# Editing a nanobody against a cyanobacterial thioredoxin-like protein

The surface this nanobody covers is largely helical, with lysines lying beside a patch of aromatic and aliphatic side chains. It belongs to a thioredoxin-like fold domain-containing protein from Cyanophyceae. All structures and binding effects here are computed, and none is measured.

The target sequence: MKITLVKKINKDGNFCRKCVNVVEKLEKKGLMGRIDQIVVADEREPSSEGLDLAIKHGVEAAPFFIVDHEDGSTQVYSTYVRFFKEILNQKTSEREEVSEIMDRYPELDFI

The starting nanobody: QVQLVETGGGLVQPGGSLKLSCAASGSIVSKYDMGWYRQAPGKQRELVATMFTDGDTLSEDSVKGRFTISRDNAKNTVYLQMNSLKPEDTAVYYCNADEDLFTGEEYWGQGTQVTVSS

Predicted structure:
Amino acid sequence: MKITLVKKINKDGNFCRKCVNVVEKLEKKGLMGRIDQIVVADEREPSSEGLDLAIKHGVEAAPFFIVDHEDGSTQVYSTYVRFFKEILNQKTSEREEVSEIMDRYPELDFI
Amino acid sequence: QVQLVETGGGLVQPGGSLKLSCAASGSIVSKYDMGWYRQAPGKQRELVATMFTDGDTLSEDSVKGRFTISRDNAKNTVYLQMNSLKPEDTAVYYCNADEDLFTGEEYWGQGTQVTVSS
């Protein structure tokens, strides 16, 4: 399982406030080590990798997380509840959780 | 503005039990995800158990079946019942309240020491 965090840089050159908050919380919880890659969506750079990922996955908000599973499936998370539970389920056991249905429909929950 | 106070830590022998309490100022226990984290010397803080606002709970594999998180909304308090304690459970245990990982407020207690030793 590979987890990518996509953070946004606003037109003013600062990271978005939600992006800063998410990173700080993950650091305080000791969960940043579960993030395999950080990619930047820079609104000042139309060709930035993070903007390409946002377009590819139909996501209009940052931060968001891309979870790539070994079976080739991909889920995108832009909401706290689904992402935090998913991380915890992966840590505890892949067979104990009922949330497997969510993996079949990786359609995005937009806020 | 919100304060979390942990109590119930102490010294206990292997195989023993402790019940931690986290009392919150204000009525936040039903509105926030409530979690227990622990940190042993020289290690990173790690999640122990979380109770989500909808009442669902999750626990780390190392404590599953031994530790139980519960809440009493009337007392605005969250509990961690720790059974079958092992020396590796020795740590400072912290209470956490998180409104929303992306946008909301987050609070931490000062911690309570749990020591499991013969």

Residues are numbered sequentially along each chain, not by an antibody scheme. At the start, the binder's CDR3 loop lies against target K25, K29 and Y80, while its CDR2 meets target F84, K85 and L88. Each step edits the parent sequence, meaning the best design so far, and is compared with it.

## 1. F102M

Does F102M make a weaker binder? No, it is predicted to be equivalent. The binder's F102, in CDR3, nestles among target V22, P63, F65, S78, T79 and Y80. Methionine keeps V22, P63 and T79 and adds K18, so a flexible, greasy chain seems an adequate substitute here. The parent sequence stays.

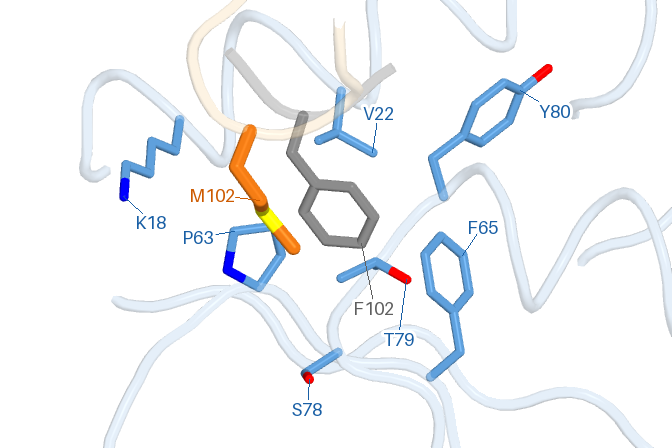
F102M beside target V22, P63, F65 and Y80, with the old side chain gray, the new one orange and the target's residues blue. Throughout, dashed lines are the polar contacts of just the one model drawn; the description keeps to bonds found in a majority of the models.

## 2. D100E and F102Y

Do D100E and F102Y do anything to binding? Not really, the pair is predicted to be neutral. Binder position 100, also in CDR3, gives up its backbone hydrogen bond to target K25, and the tyrosine finds no lasting contact. The contacts don't explain why this costs so little. Neither edit is kept.

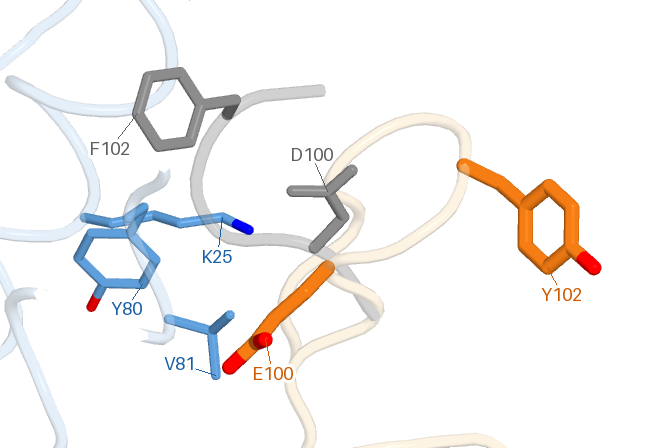
D100E and F102Y near target K25, Y80 and V81, with the old binder laid onto the new pose.

## 3. N96W and F102H

What is the expected effect of N96W with F102H? Binding is expected to fall sharply, and no reliable pose emerges. The binder's N96, in CDR3, only grazes target K29. Tryptophan may crowd that spot, or the more polar histidine may suit F102's pocket poorly.

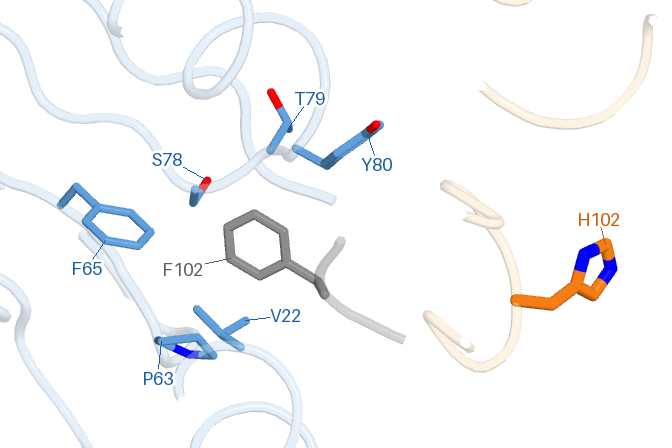
F102H laid onto the earlier pose, among target V22, P63, F65 and Y80.

## 4. T50A and F102I

Is the T50A, F102I variant a stronger binder than the parent sequence? No, it is predicted to be far weaker, with no dependable placement on the target. The binder's T50, in CDR2, hardly reaches target F84. Branched isoleucine may fit the pocket badly, but the loss could also come from trimming T50.

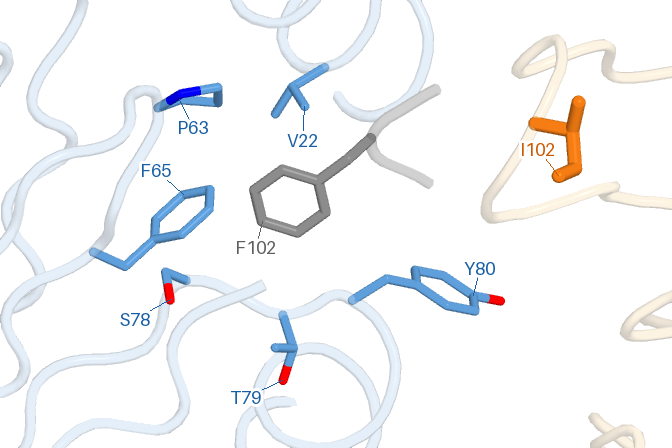
F102I laid onto the earlier pose, among target V22, P63, F65 and Y80.

## 5. F52D and N96W

Are F52D and N96W likely to hurt the interaction? Yes, the prediction is weaker binding and an uncertain pose. The binder's F52, in CDR2, rests on target F84 and K85, and aspartate removes that nonpolar face. N96W has now appeared in two losing pairs, though never alone.

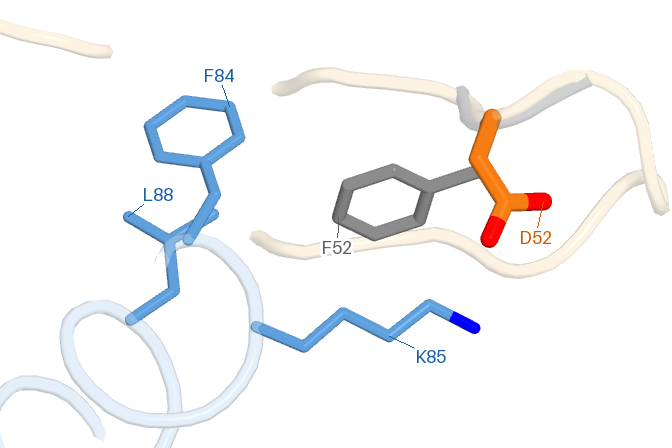
F52D laid onto the earlier pose, beside target F84, K85 and L88.

## 6. D33W and D100M

Where does the D33W, D100M variant land relative to the parent sequence? Far above it in predicted binding, so both edits are carried forward. The binder's D33, in CDR1, only brushed target Y80, whereas tryptophan lies against V81, F84 and K85 and hydrogen-bonds to E96. Methionine trades the backbone bond to target K25 for packing on Y80, V81 and F84. Covering this greasy patch with nonpolar groups in place of acids probably drives the gain.

The pose also shifts. Binder D98 gains a hydrogen bond to target Y80, and binder L101 and F102 reach target D103, while binder D56 loses its salt bridge to target K85.

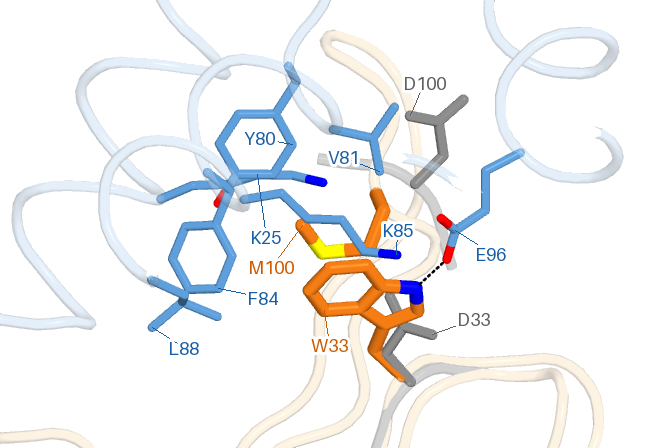
D33W and D100M against target Y80, V81, F84, K85 and E96, with the old binder laid onto the new pose.

## 7. L101F and G104I

Do L101F and G104I make a weaker binder? Yes, far weaker in the prediction, and the pose is unresolved. Both CDR3 residues hydrogen-bond to target K25 through their backbones, and L101 also leans on target M102 and D103. Extra bulk may disturb this stretch of loop, especially where glycine had no side chain.

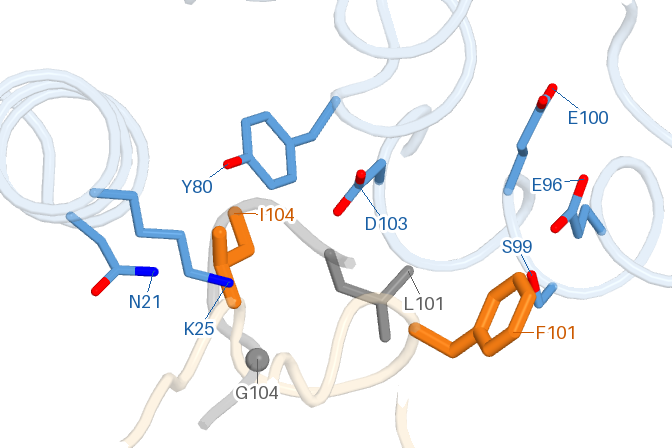
L101F and G104I laid onto the earlier pose, near target N21, K25 and D103.

## 8. E106W

Does E106W do anything to binding? Yes, it is predicted to weaken it greatly. The binder's E106, in CDR3, forms a salt bridge with target K29. Tryptophan lies against target K25 and K28 but cannot pair with their charge. The pose shifts, and binder L101 and F102 lose contacts with target D103. These lysines seem to favor an acid.

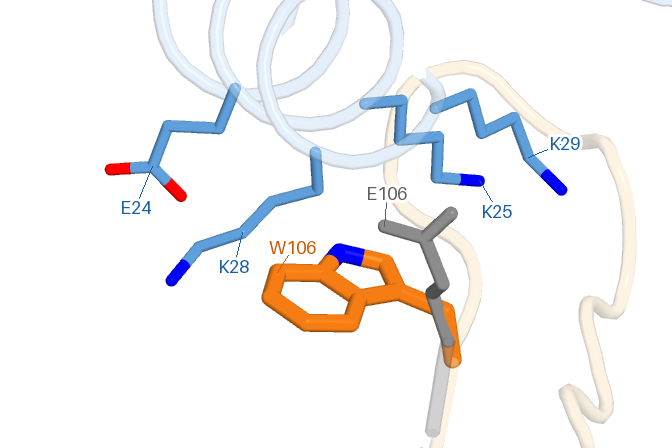
E106W beside target K25, K28 and K29.

## 9. L101F and F102W

What is the expected effect of L101F with F102W? Binding is expected to diminish. Tryptophan occupies the same pocket and adds hydrogen bonds to target N21 and S78, while F101 keeps the backbone bond to target K25. However, both positions lose target D103, and the shifted binder lifts L47 and L58 off target L88. The new bonds apparently fail to make up for this.

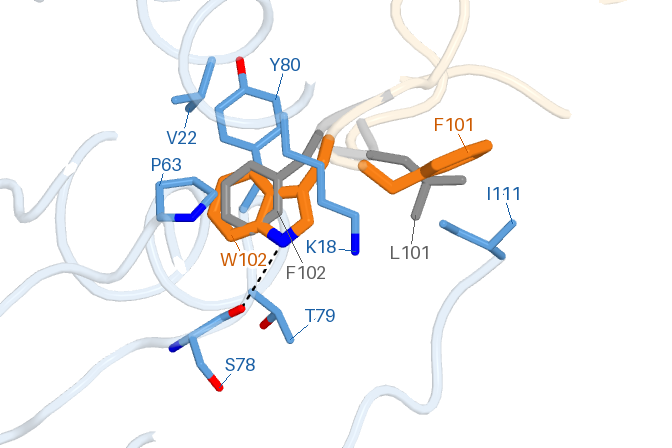
L101F and F102W near target K18, V22, S78 and Y80.

## 10. F102Y

Is the F102Y variant a stronger binder than the parent sequence? No, it is predicted to be much weaker, without a trustworthy pose. The binder's F102 now touches target K18 and D103 as well as its original pocket, which may leave little room for a hydroxyl. Tyrosine also failed to settle there in step 2, although that pair, on a different parent sequence, was neutral.

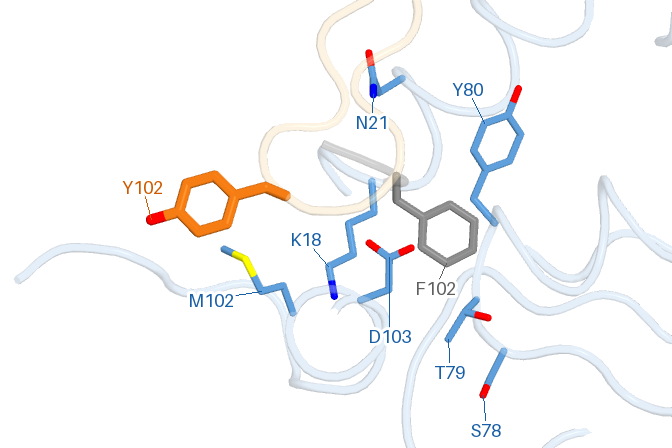
F102Y laid onto the earlier pose, near target K18, Y80 and D103.

## 11. M100N

Is M100N likely to hurt the interaction? Yes, the predicted loss is large. Methionine covers target Y80, V81 and F84, while the shorter, polar asparagine only skims the first two. The pose moves, and binder L101 and F102 let go of target D103. This single edit suggests that methionine supplies part of the gain in step 6.

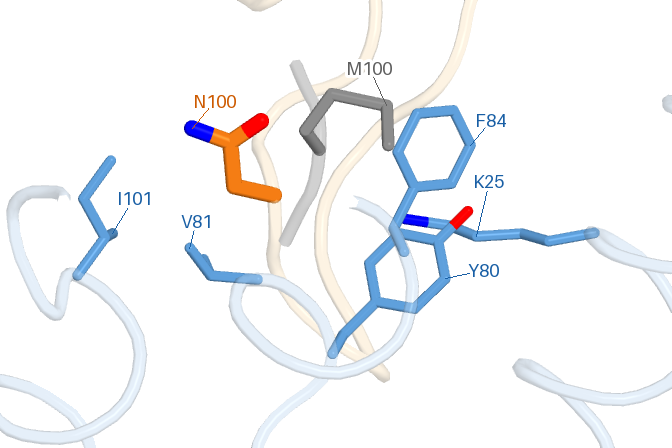
M100N beside target Y80, V81 and F84.

## 12. G104F

Where does the G104F variant land relative to the parent sequence? Far below it in predicted binding. Phenylalanine keeps glycine's backbone bond to target K25 and adds packing on N21 and K25. But the pose shifts, separating binder M100 from target F84 and breaking hydrogen bonds from binder D98 and L101. As step 7 hinted, the loop seems to have no room for bulk here.

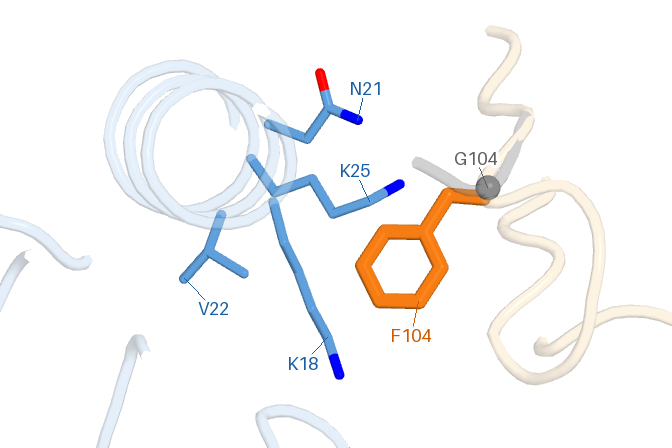
G104F beside target N21 and K25, with the old binder laid onto the new pose.

## 13. L58N

Does L58N make a weaker binder? Yes, it is predicted to be much weaker, and no convincing pose remains. The binder's L58, in CDR2, sits against target L88. Asparagine is similar in size but polar, so the nonpolar character of this contact probably matters.

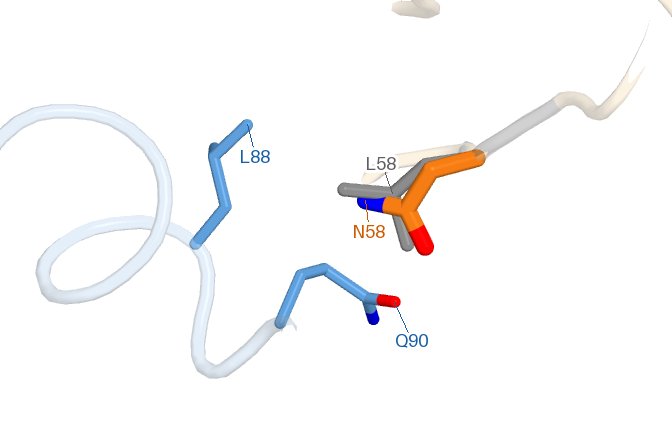
L58N laid onto the earlier pose, beside target L88 and Q90.

## 14. M100S

Does M100S do anything to binding? Yes, it is predicted to weaken it. Like asparagine, serine scarcely reaches target Y80 and V81 and loses F84, and the loop again releases target D103. Both results point to a need for a long nonpolar chain, though the contacts don't show why serine costs less.

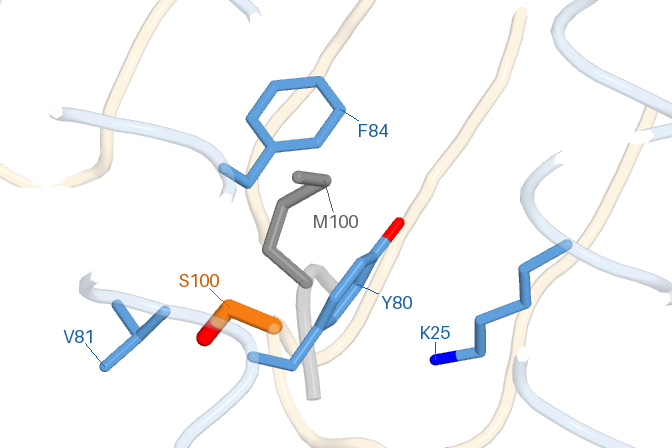
M100S beside target Y80, V81 and F84.

## 15. W33D and M100S

What is the expected effect of W33D with M100S? Binding is expected to drop steeply. Binder position 33 loses its packing on target V81, F84 and K85 and its bond to E96. Serine's backbone bonds to target K25, and binder D54 and D56 regain salt bridges to target K85, evidently without compensating. Since M100S alone costs less, W33 appears to make its own contribution.

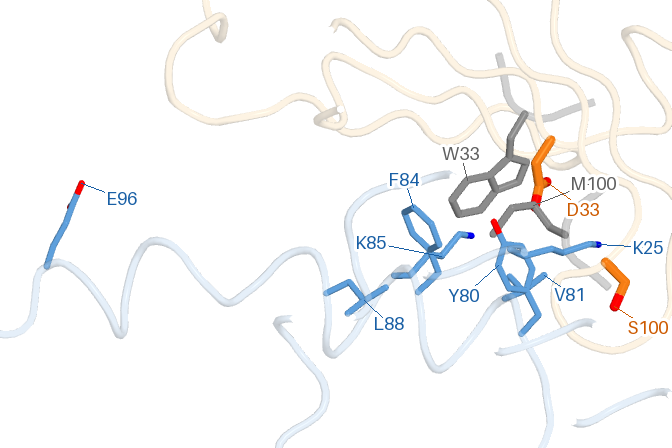
W33D and M100S near target K25, V81, F84, K85 and E96.

## 16. L101F and F102N

Is the L101F, F102N variant a stronger binder than the parent sequence? No, it is predicted to be far weaker, with no settled pose. A small amide is probably a poor replacement for the ring that lies among target V22, P63, F65 and Y80. L101F may contribute too, but it only ever appears with a second edit.

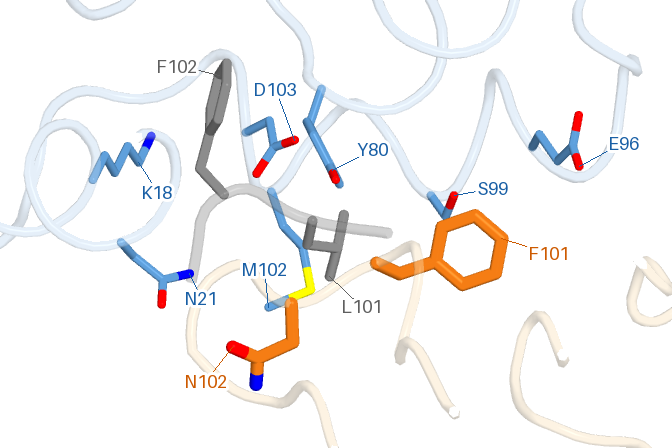
L101F and F102N laid onto the earlier pose, near target K18, Y80 and D103.

## 17. L58R and L101G

Are L58R and L101G likely to hurt the interaction? Yes, severely in the prediction, which offers no reliable pose. Arginine brings a charge to the contact with target L88, and glycine removes the side chain that rested on target M102 and D103. Either could be responsible.

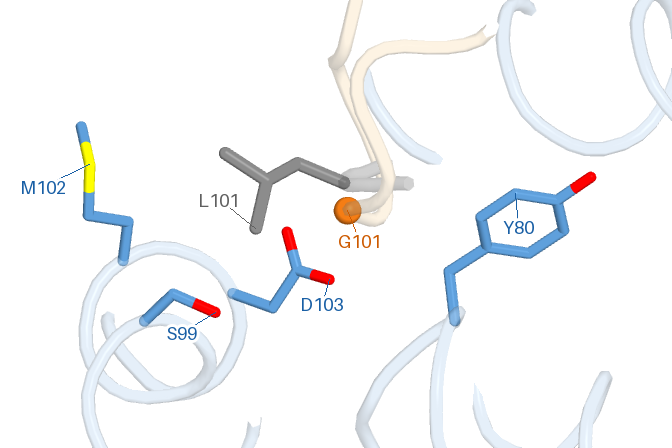
L101G laid onto the earlier pose, near target S99, M102 and D103.

## 18. L58F

Where does the L58F variant land relative to the parent sequence? Above it in predicted binding, so the edit is kept. Phenylalanine holds on to target L88 and extends to Q90. The broader nonpolar face seems to outweigh two losses: binder L47 leaves target L88, and binder D98 drops its hydrogen bond to target Y80.

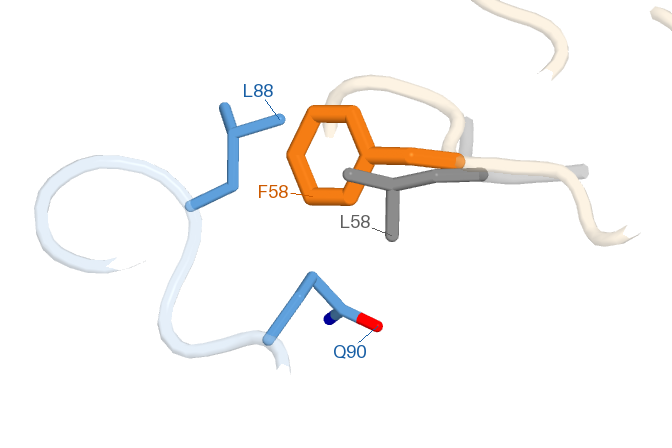
L58F beside target L88 and Q90.

## What this target wants from a binder

The best design carries D33W, L58F and D100M. It is predicted to bind far better than the start, with moderate confidence in the modelled interface.

Its sequence: QVQLVETGGGLVQPGGSLKLSCAASGSIVSKYWMGWYRQAPGKQRELVATMFTDGDTFSEDSVKGRFTISRDNAKNTVYLQMNSLKPEDTAVYYCNADEMLFTGEEYWGQGTQVTVSS

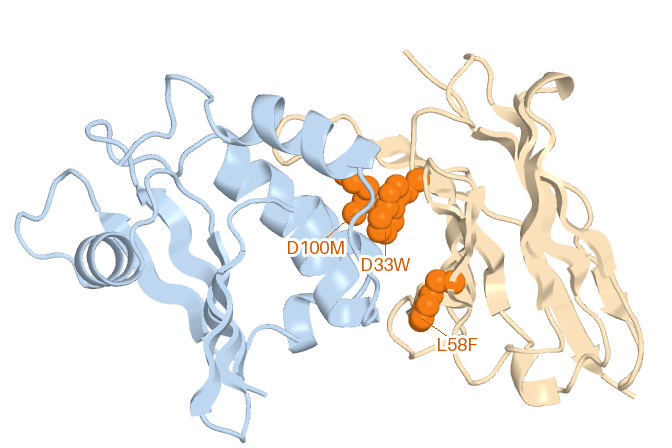
The whole final complex, with the target pale blue, the binder pale orange and the side chains that differ from the start as orange spheres.

The predictions favor large nonpolar side chains over the target's Y80, V81, F84 and L88: tryptophan at binder position 33, methionine at 100 and phenylalanine at 58, with F52 alongside. In the pocket around target V22, P63 and F65, they favor keeping the binder's F102, although methionine matches it in the starting design.

At target K25 and K29, the modelled interface relies on salt bridges from binder D98 and E106 and on backbone bonds from binder L101 and G104. The predictions argue against bulk at binder position 104, exchanging the acid at 106 for tryptophan, and short polar residues at 58 or 100. They also discourage adding a local contact when it pulls the rest of CDR3 out of place.